Researcher: This site asks a binder to cover exposed aromatic side chains while accommodating the charged and polar groups around them. The target is an XRE family transcriptional regulator from Bacteroidales, possibly a single domain, and the binder is an antibody Fv.

Target: MTITQDGINITKRFFEAIEILRLDKYIRGVQTFTRNHGINYWNMMTIRKEPDKHILKPEYILWLCDDYNISLEWIMNGNGMFYKSKHNHD

Starting design: VH: EVQLVESGGGLVQPGGSLRLSCAASGFTITSYAIHWVRQAPGKGLEWVAATFIDLGESTYADSVKGRFTISADTSKNTAYLQMNSLRAEDTAVYYCARPSKETKGALAYWGQGTLVTVSS VL: DIQMTQSPSSLSASVGDRVTITCRASQSIDNDLAWYQQKPGKAPKLLIYSASNLQSGVPSRFSGSRSGTDFTLTISSLQPEDFATYYCQQILGTITFGQGTKVEIK

The two are predicted to dock like this:
């Protein structure tokens, strides 16, 4: 199965987001997220190592963004602020 | 052919240290998680530790945390288990193992094991 | 930590018998369970991964199944080479093995 460059880039930003959360001291690493959601850690690390060969489940993106107030637009296309603002405006 | 060969086991006194080696062939050691699993004589299997060498991420069982450390020499395609502050209950055959890509973390390949005896 | 309770600890069986071994997880682990066979003096051998997927080269008389947190390894017709100790392993996060089940000749 061939994963598009957009898919690869979204997966890479997902793991970049985890690194940012770790550096901001919200989490210890990938295991914090996988434990909280009952996700197989070893399979998640396989996705991280080979984003061109393994599809990231879209609900993982949703859960990460909801857990830590991360901008979905930042994950999906790299635009805007990493964290959502306190007050969303039109 | 995928192979994992452990070495460095032996007799050591309580409080001592020992370094085990896991030499890999037929694959690049940075491509898979490398696990250590031990088995005390006549007992069951106990997972000890694992690492993703290329990511620098390691995890340890609570029973060995702070005493055991995984490292690697990628130029030798070899992982190491540094065991410090050894106790009698660390006496076991130590295996290194790795998954395959489709087994989702289950350990498809194992070495032959190396015996560590901690005794006065 | 997720505890794996494996039963029975040993059993005696004859060639041709249907053998069933059970592991219970202390919490949900989805299908993240593997089964291993180990013969004396040898390293463990992977039989089943993801609860029910047969590893390459493993005979089809071996099968795995799940009901909630209960996992079962079945040998449909025991062969002489199947006398061994069997372990389950949860692999959701930090890994734990069951205590093992020794299958002995009757």

Modeller: The structures and binding effects, however plausible, are computed rather than measured. Numbering runs sequentially along each chain, not by an antibody scheme. Initially, both chains surround target Trp42, while heavy-chain Asp54 and Glu57 pair with target Lys49 and Arg48.

Researcher: Is binding preserved, improved or reduced with serine in place of light-chain Asp32 and aspartate in place of light-chain Gly93?

Modeller: Preserved, by prediction, so the starting design stays. Light-chain Asp93 gains a salt bridge to target Arg35, while light-chain Ser32 keeps the hydrogen bond to target Asn40 but loses the packing. These effects may cancel.

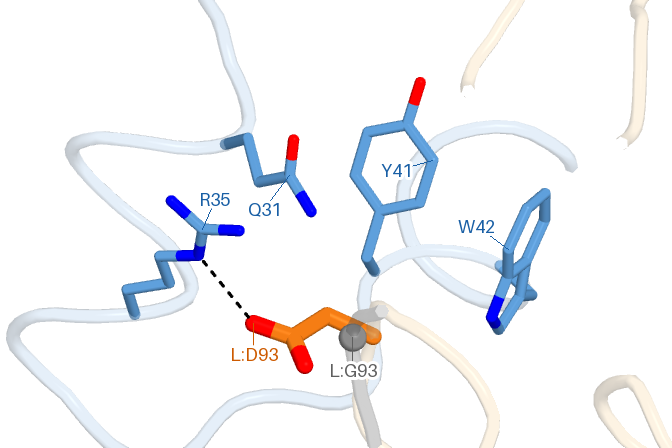
Aspartate (orange) in place of light-chain Gly93 (gray), with target Gln31, Arg35, Tyr41 and Trp42 (blue). The close-ups each come from a single predicted structure, whose polar contacts are dashed; the text follows the consensus of the predictions, so the two can differ.

Researcher: What do aspartate in place of heavy-chain Ala33 and serine in place of heavy-chain Gly105 do to the complex's strength?

Modeller: Nothing notable is predicted, and neither is kept. The serine settles against target Trp42 while the aspartate largely loses alanine's contact with it, perhaps an even trade.

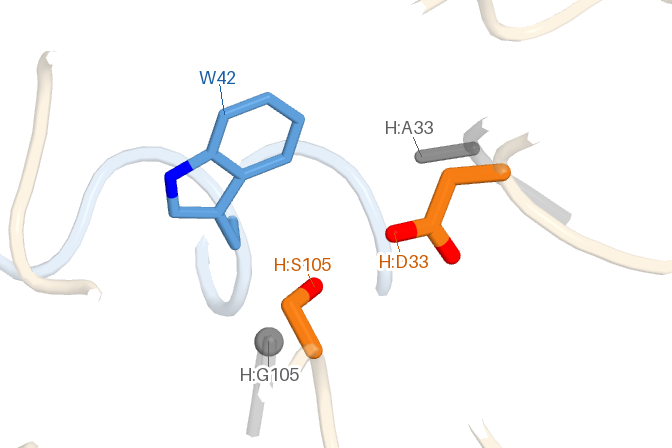
Serine in place of heavy-chain Gly105 and aspartate in place of heavy-chain Ala33, with target Trp42.

Researcher: Is affinity gained or lost with tyrosine in place of heavy-chain Asp54, alanine in place of heavy-chain Gly105 and isoleucine in place of light-chain Leu92?

Modeller: Predicted affinity falls sharply. No reliable pose emerges, so contacts cannot explain why, although tyrosine cannot reproduce the salt bridge to target Lys49.

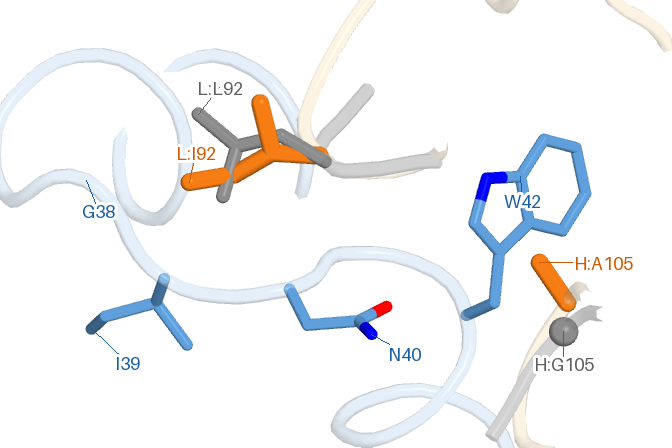
Isoleucine in place of light-chain Leu92 and alanine in place of heavy-chain Gly105, overlaid on the earlier pose, with target Ile39 and Trp42.

Researcher: How would binding shift with serine in place of light-chain Ile91 and phenylalanine in place of light-chain Thr94?

Modeller: It is predicted to strengthen greatly, making this the running best. In CDR-L3, the threonine has no steady contact, whereas phenylalanine lies against target Gln31, Tyr41 and Trp42. The serine makes backbone hydrogen bonds to target Asn40 and Trp42, which isoleucine only grazes. Aromatic packing and hydrogen bonding may both contribute.

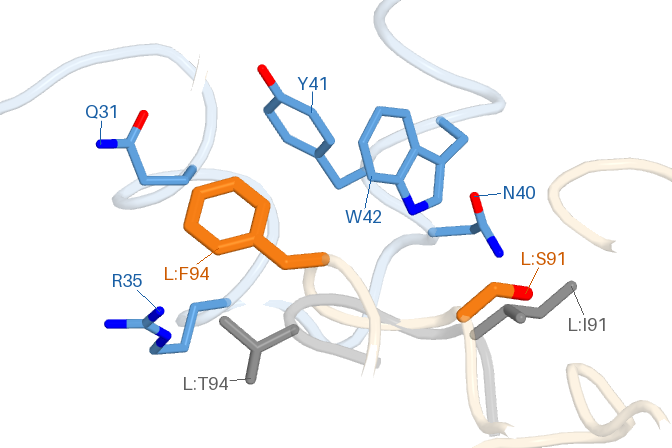
Phenylalanine in place of light-chain Thr94 and serine in place of light-chain Ile91, with target Gln31, Asn40, Tyr41 and Trp42.

Researcher: Do phenylalanine in place of light-chain Leu92 and arginine in place of light-chain Ile95 strengthen or weaken the complex?

Modeller: They weaken the modelled complex greatly. Both positions keep their contacts, but light-chain Ser91 loses its hydrogen bond to target Trp42. Burying arginine's charge beside that ring may be costly.

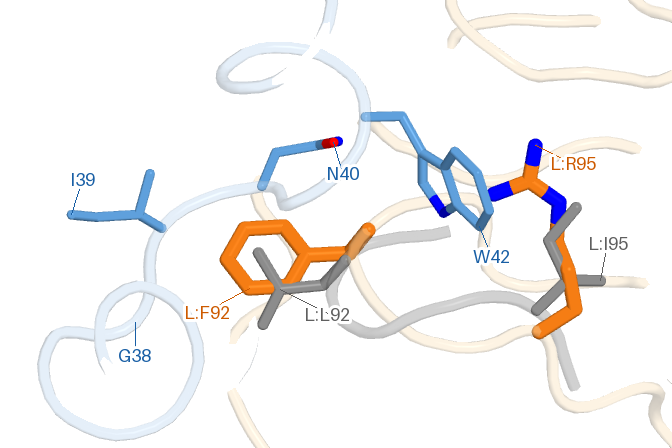
Phenylalanine in place of light-chain Leu92 and arginine in place of light-chain Ile95, with target Ile39 and Trp42.

Researcher: Would skipping tyrosine in place of each of heavy-chain Ser31, light-chain Asp32 and light-chain Phe94 mean missing a better binder?

Modeller: No, predicted binding declines steeply. Light-chain Tyr32 hydrogen-bonds to target Asn43 instead of Asn40, and light-chain Ser91 loses its bond to target Trp42. The other tyrosines keep their predecessors' contacts, so the cause is uncertain.

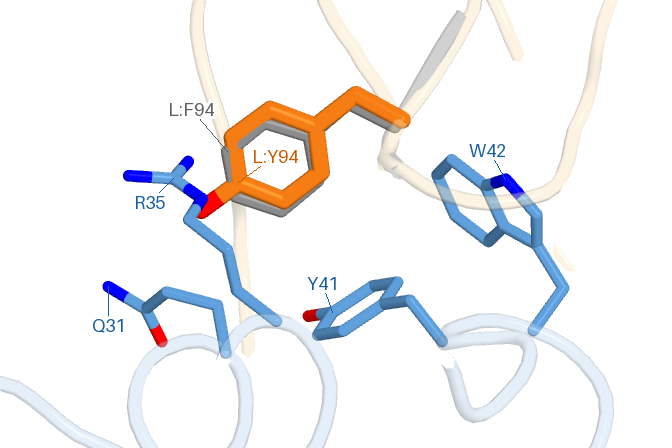
Tyrosine in place of light-chain Phe94, with target Gln31, Tyr41 and Trp42.

Researcher: Is binding preserved, improved or reduced with aspartate in place of heavy-chain Glu57 and glycine in place of light-chain Ile95?

Modeller: Greatly reduced in the prediction, with no dependable pose. The shorter acid may struggle to reach target Arg48, and glycine removes a side chain that covers target Trp42.

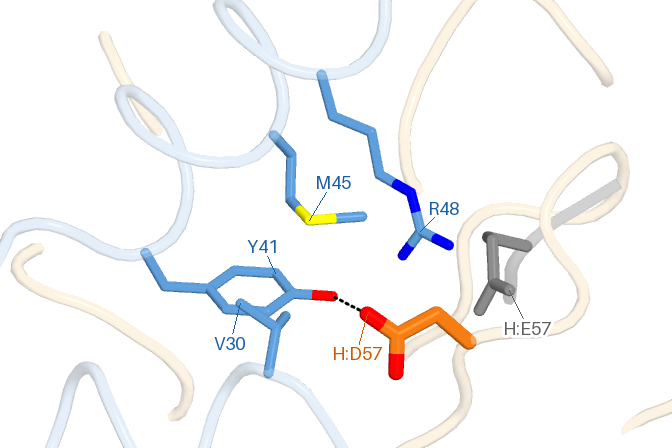
Aspartate in place of heavy-chain Glu57, with target Met45 and Arg48.

Researcher: What do glycine in place of heavy-chain His35 and arginine in place of heavy-chain Leu55 do to the complex?

Modeller: They are predicted to weaken it severely. The pose is uncertain, but glycine cannot supply histidine's packing against target Trp42, and arginine may repel target Arg48 and Lys49, where leucine rests.

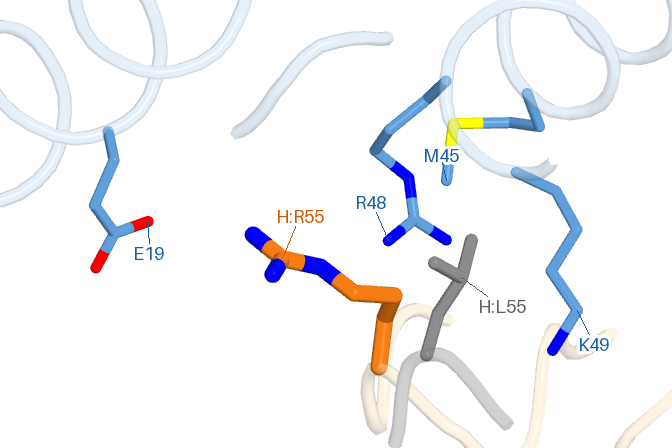
Arginine in place of heavy-chain Leu55, with target Arg48 and Lys49.

Researcher: Is affinity gained or lost when the heavy chain takes glycine in place of Ser31, glutamine in place of Asp54 and tyrosine in place of Leu55?

Modeller: Predicted affinity drops. Neutral glutamine gives up the salt bridge to target Lys49, and tyrosine lies against target Met45 and Arg48 rather than Arg48 and Lys49. Glycine, like serine, only brushes that lysine. Loosening the hold on it plausibly explains the loss.

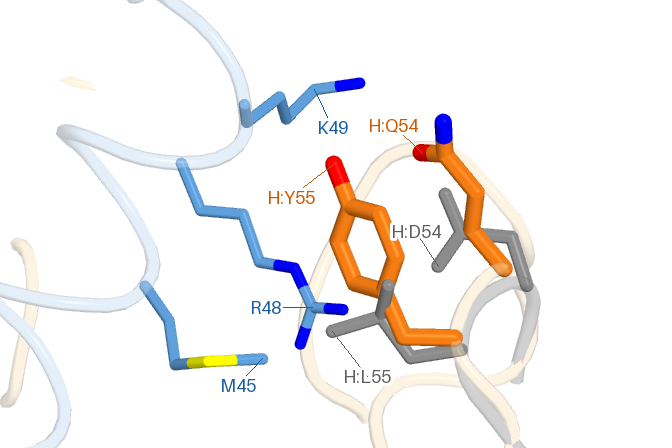
Tyrosine in place of heavy-chain Leu55 and glutamine in place of heavy-chain Asp54, with target Met45, Arg48 and Lys49 and the old binder overlaid on the new pose.

Researcher: How would binding shift with asparagine in place of light-chain Ser91 and aspartate in place of light-chain Gly93?

Modeller: It is expected to strengthen, and both mutations join the running best. Where glycine has no steady contact, aspartate forms a salt bridge with target Arg35. Asparagine keeps the backbone bond to target Asn40, though not to Trp42. The charge pair may help, but it also appears in the first trial without a net gain, so context seems to matter.

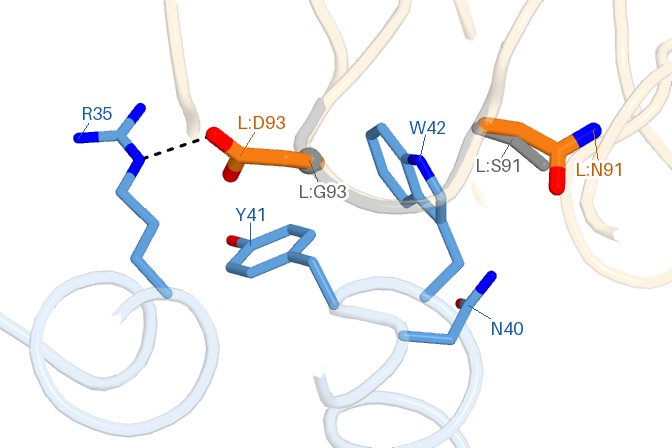
Asparagine in place of light-chain Ser91 and aspartate in place of light-chain Gly93, with target Arg35 and Asn40.

Researcher: Do threonine in place of heavy-chain Ser58, proline in place of heavy-chain Gly105 and phenylalanine in place of light-chain Leu92 strengthen or weaken the complex?

Modeller: They strengthen the modelled complex, and all three carry forward. Proline in CDR-H3 rests against target Trp42, which glycine hardly reaches. Phenylalanine spans target Gly38, Ile39 and Asn40, where leucine covers only the last. Threonine, like serine, makes no steady contact. Fuller packing is a plausible cause, though no mutation is isolated.

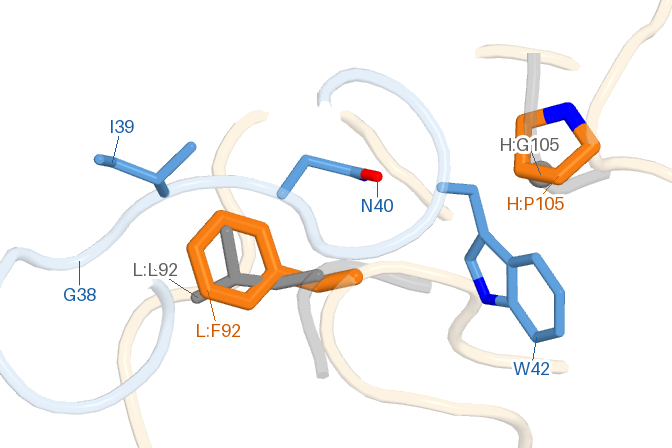
Phenylalanine in place of light-chain Leu92 and proline in place of heavy-chain Gly105, with target Gly38, Ile39, Asn40 and Trp42.

Researcher: Would skipping glutamate in place of heavy-chain Asp54 and valine in place of heavy-chain Leu55 mean missing a better binder?

Modeller: No, predicted binding is far weaker. The salt bridge to target Lys49 and the packing against target Arg48 and Lys49 both survive, so the contacts leave this unexplained.

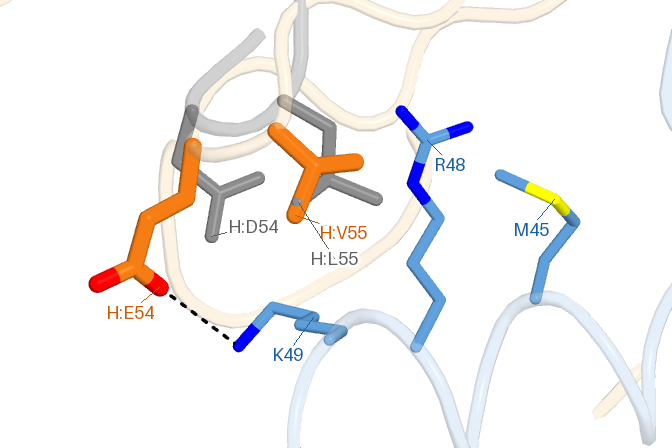
Valine in place of heavy-chain Leu55 and glutamate in place of heavy-chain Asp54, with target Arg48 and Lys49.

Researcher: Is binding preserved, improved or reduced with serine in place of light-chain Asp93 and valine in place of light-chain Phe94?

Modeller: Sharply reduced, as computed. Serine loses the salt bridge to target Arg35. Valine keeps the backbone bond to target Trp42 but loses the ring's packing against target Gln31 and Tyr41. Either loss could matter.

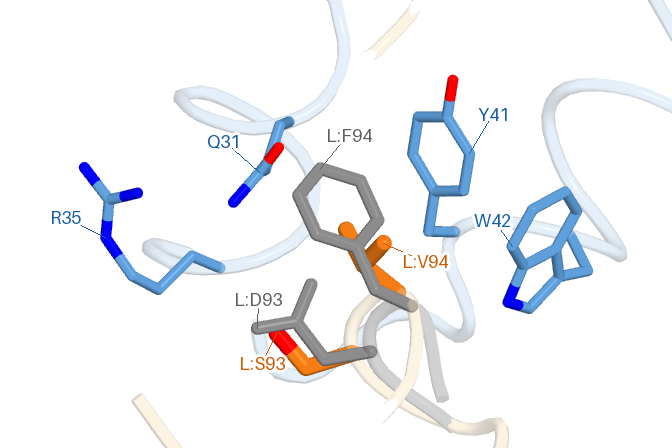
Valine in place of light-chain Phe94 and serine in place of light-chain Asp93, with target Gln31, Arg35 and Tyr41.

Researcher: What do isoleucine in place of heavy-chain Lys104 and arginine in place of light-chain Asp32 do to the complex?

Modeller: They are predicted to weaken it greatly, leaving no trustworthy pose. In the running best, the lysine pairs with target Glu50 and the aspartate hydrogen-bonds to target Asn40. Removing one charge and reversing the other may disrupt both.

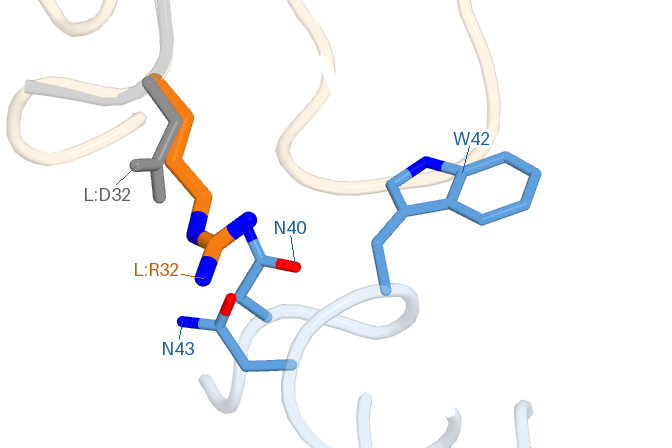
Arginine in place of light-chain Asp32, overlaid on the earlier pose, with target Asn40, Trp42 and Asn43.

Researcher: Is affinity gained or lost with tyrosine in place of heavy-chain Phe52, aspartate in place of light-chain Asn91 and phenylalanine in place of light-chain Ile95?

Modeller: Neither, by prediction, so the running best stands. Tyrosine still covers target Trp42, Met45 and Lys49, and phenylalanine still meets that tryptophan. Aspartate keeps the bond to target Asn40, a backbone contact that may accommodate several small polar residues.

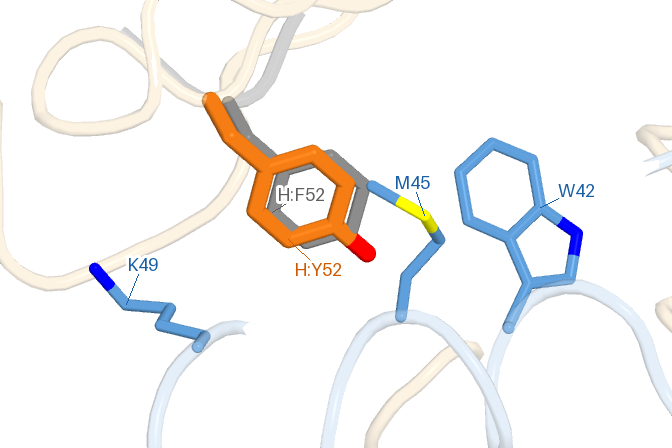
Tyrosine in place of heavy-chain Phe52, with target Trp42, Met45 and Lys49.

Researcher: How would binding shift with glycine in place of heavy-chain Leu55 and valine in place of light-chain Ile95?

Modeller: It is expected to weaken. Valine maintains contact with target Trp42, but glycine gives up most of leucine's contact with target Arg48 and Lys49. Their long hydrocarbon stems may benefit from a nonpolar neighbour.

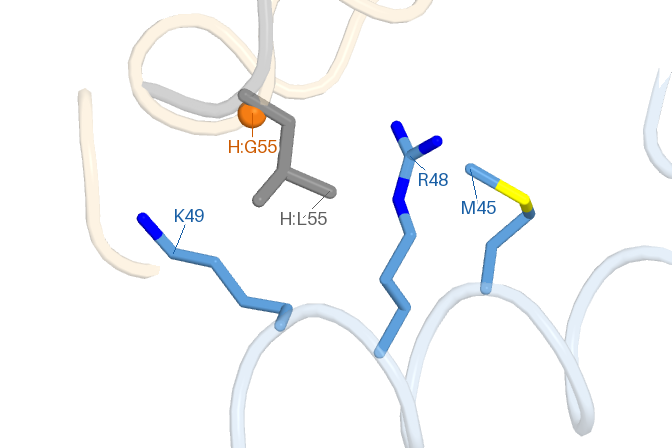
Glycine in place of heavy-chain Leu55, with target Arg48 and Lys49.

Researcher: Do glycine in place of light-chain Phe92 and asparagine in place of light-chain Asp93 strengthen or weaken the complex?

Modeller: They weaken the modelled complex greatly. Glycine loses the packing along target Gly38 to Asn40 and the backbone bond to target Tyr41. Asparagine resembles aspartate in size but loses the salt bridge to target Arg35. Both losses may contribute.

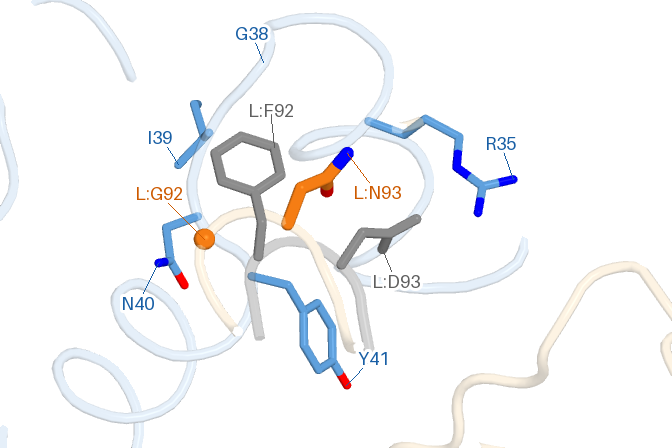
Glycine in place of light-chain Phe92 and asparagine in place of light-chain Asp93, with target Arg35, Ile39, Asn40 and Tyr41.

Researcher: Which design is best overall?

Modeller: The one carrying heavy-chain Thr58 and Pro105 with light-chain Asn91, Phe92, Asp93 and Phe94. It is predicted to bind far better than the start, with a confidently modelled interface.

Final design: VH: EVQLVESGGGLVQPGGSLRLSCAASGFTITSYAIHWVRQAPGKGLEWVAATFIDLGETTYADSVKGRFTISADTSKNTAYLQMNSLRAEDTAVYYCARPSKETKPALAYWGQGTLVTVSS VL: DIQMTQSPSSLSASVGDRVTITCRASQSIDNDLAWYQQKPGKAPKLLIYSASNLQSGVPSRFSGSRSGTDFTLTISSLQPEDFATYYCQQNFDFITFGQGTKVEIK

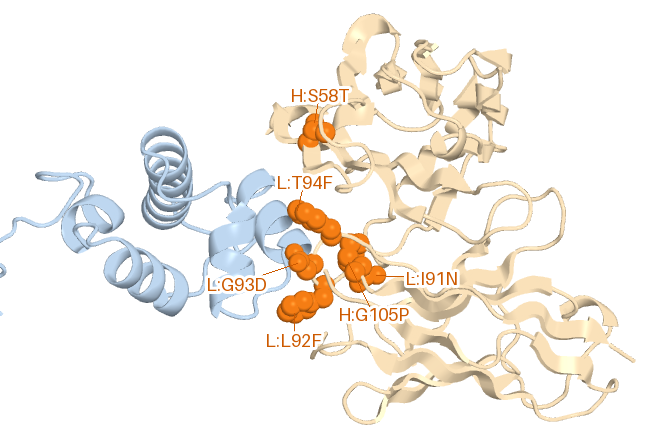
The whole final complex, with the target pale blue, the binder pale orange and side chains that differ from the start as orange spheres.

Researcher: What does this target want from a binder?

Modeller: The predictions favor enclosing target Trp42 with rings and nonpolar side chains: heavy-chain His35, Trp47, Ala50, Phe52 and Pro105, and light-chain Ile95. Along the light chain, they favor a small polar residue at 91, phenylalanine at 92 over target Gly38 to Asn40, aspartate at 93 facing target Arg35, and phenylalanine at 94 against target Gln31 and Tyr41.

Around that core, they favor complementary charges, with heavy-chain Asp54, Glu57 and Lys104 meeting target Lys49, Arg48 and Glu50 respectively. Heavy-chain Leu55 adds packing, and light-chain Asp32 hydrogen-bonds to target Asn40.

They disfavor trimming packing residues to glycine, removing salt bridges, or putting arginine at heavy-chain 55 or light-chain 32 or 95. Even conservative changes at heavy-chain 54 and 55 fare poorly together. Because every trial combines mutations, each single-position preference remains an inference.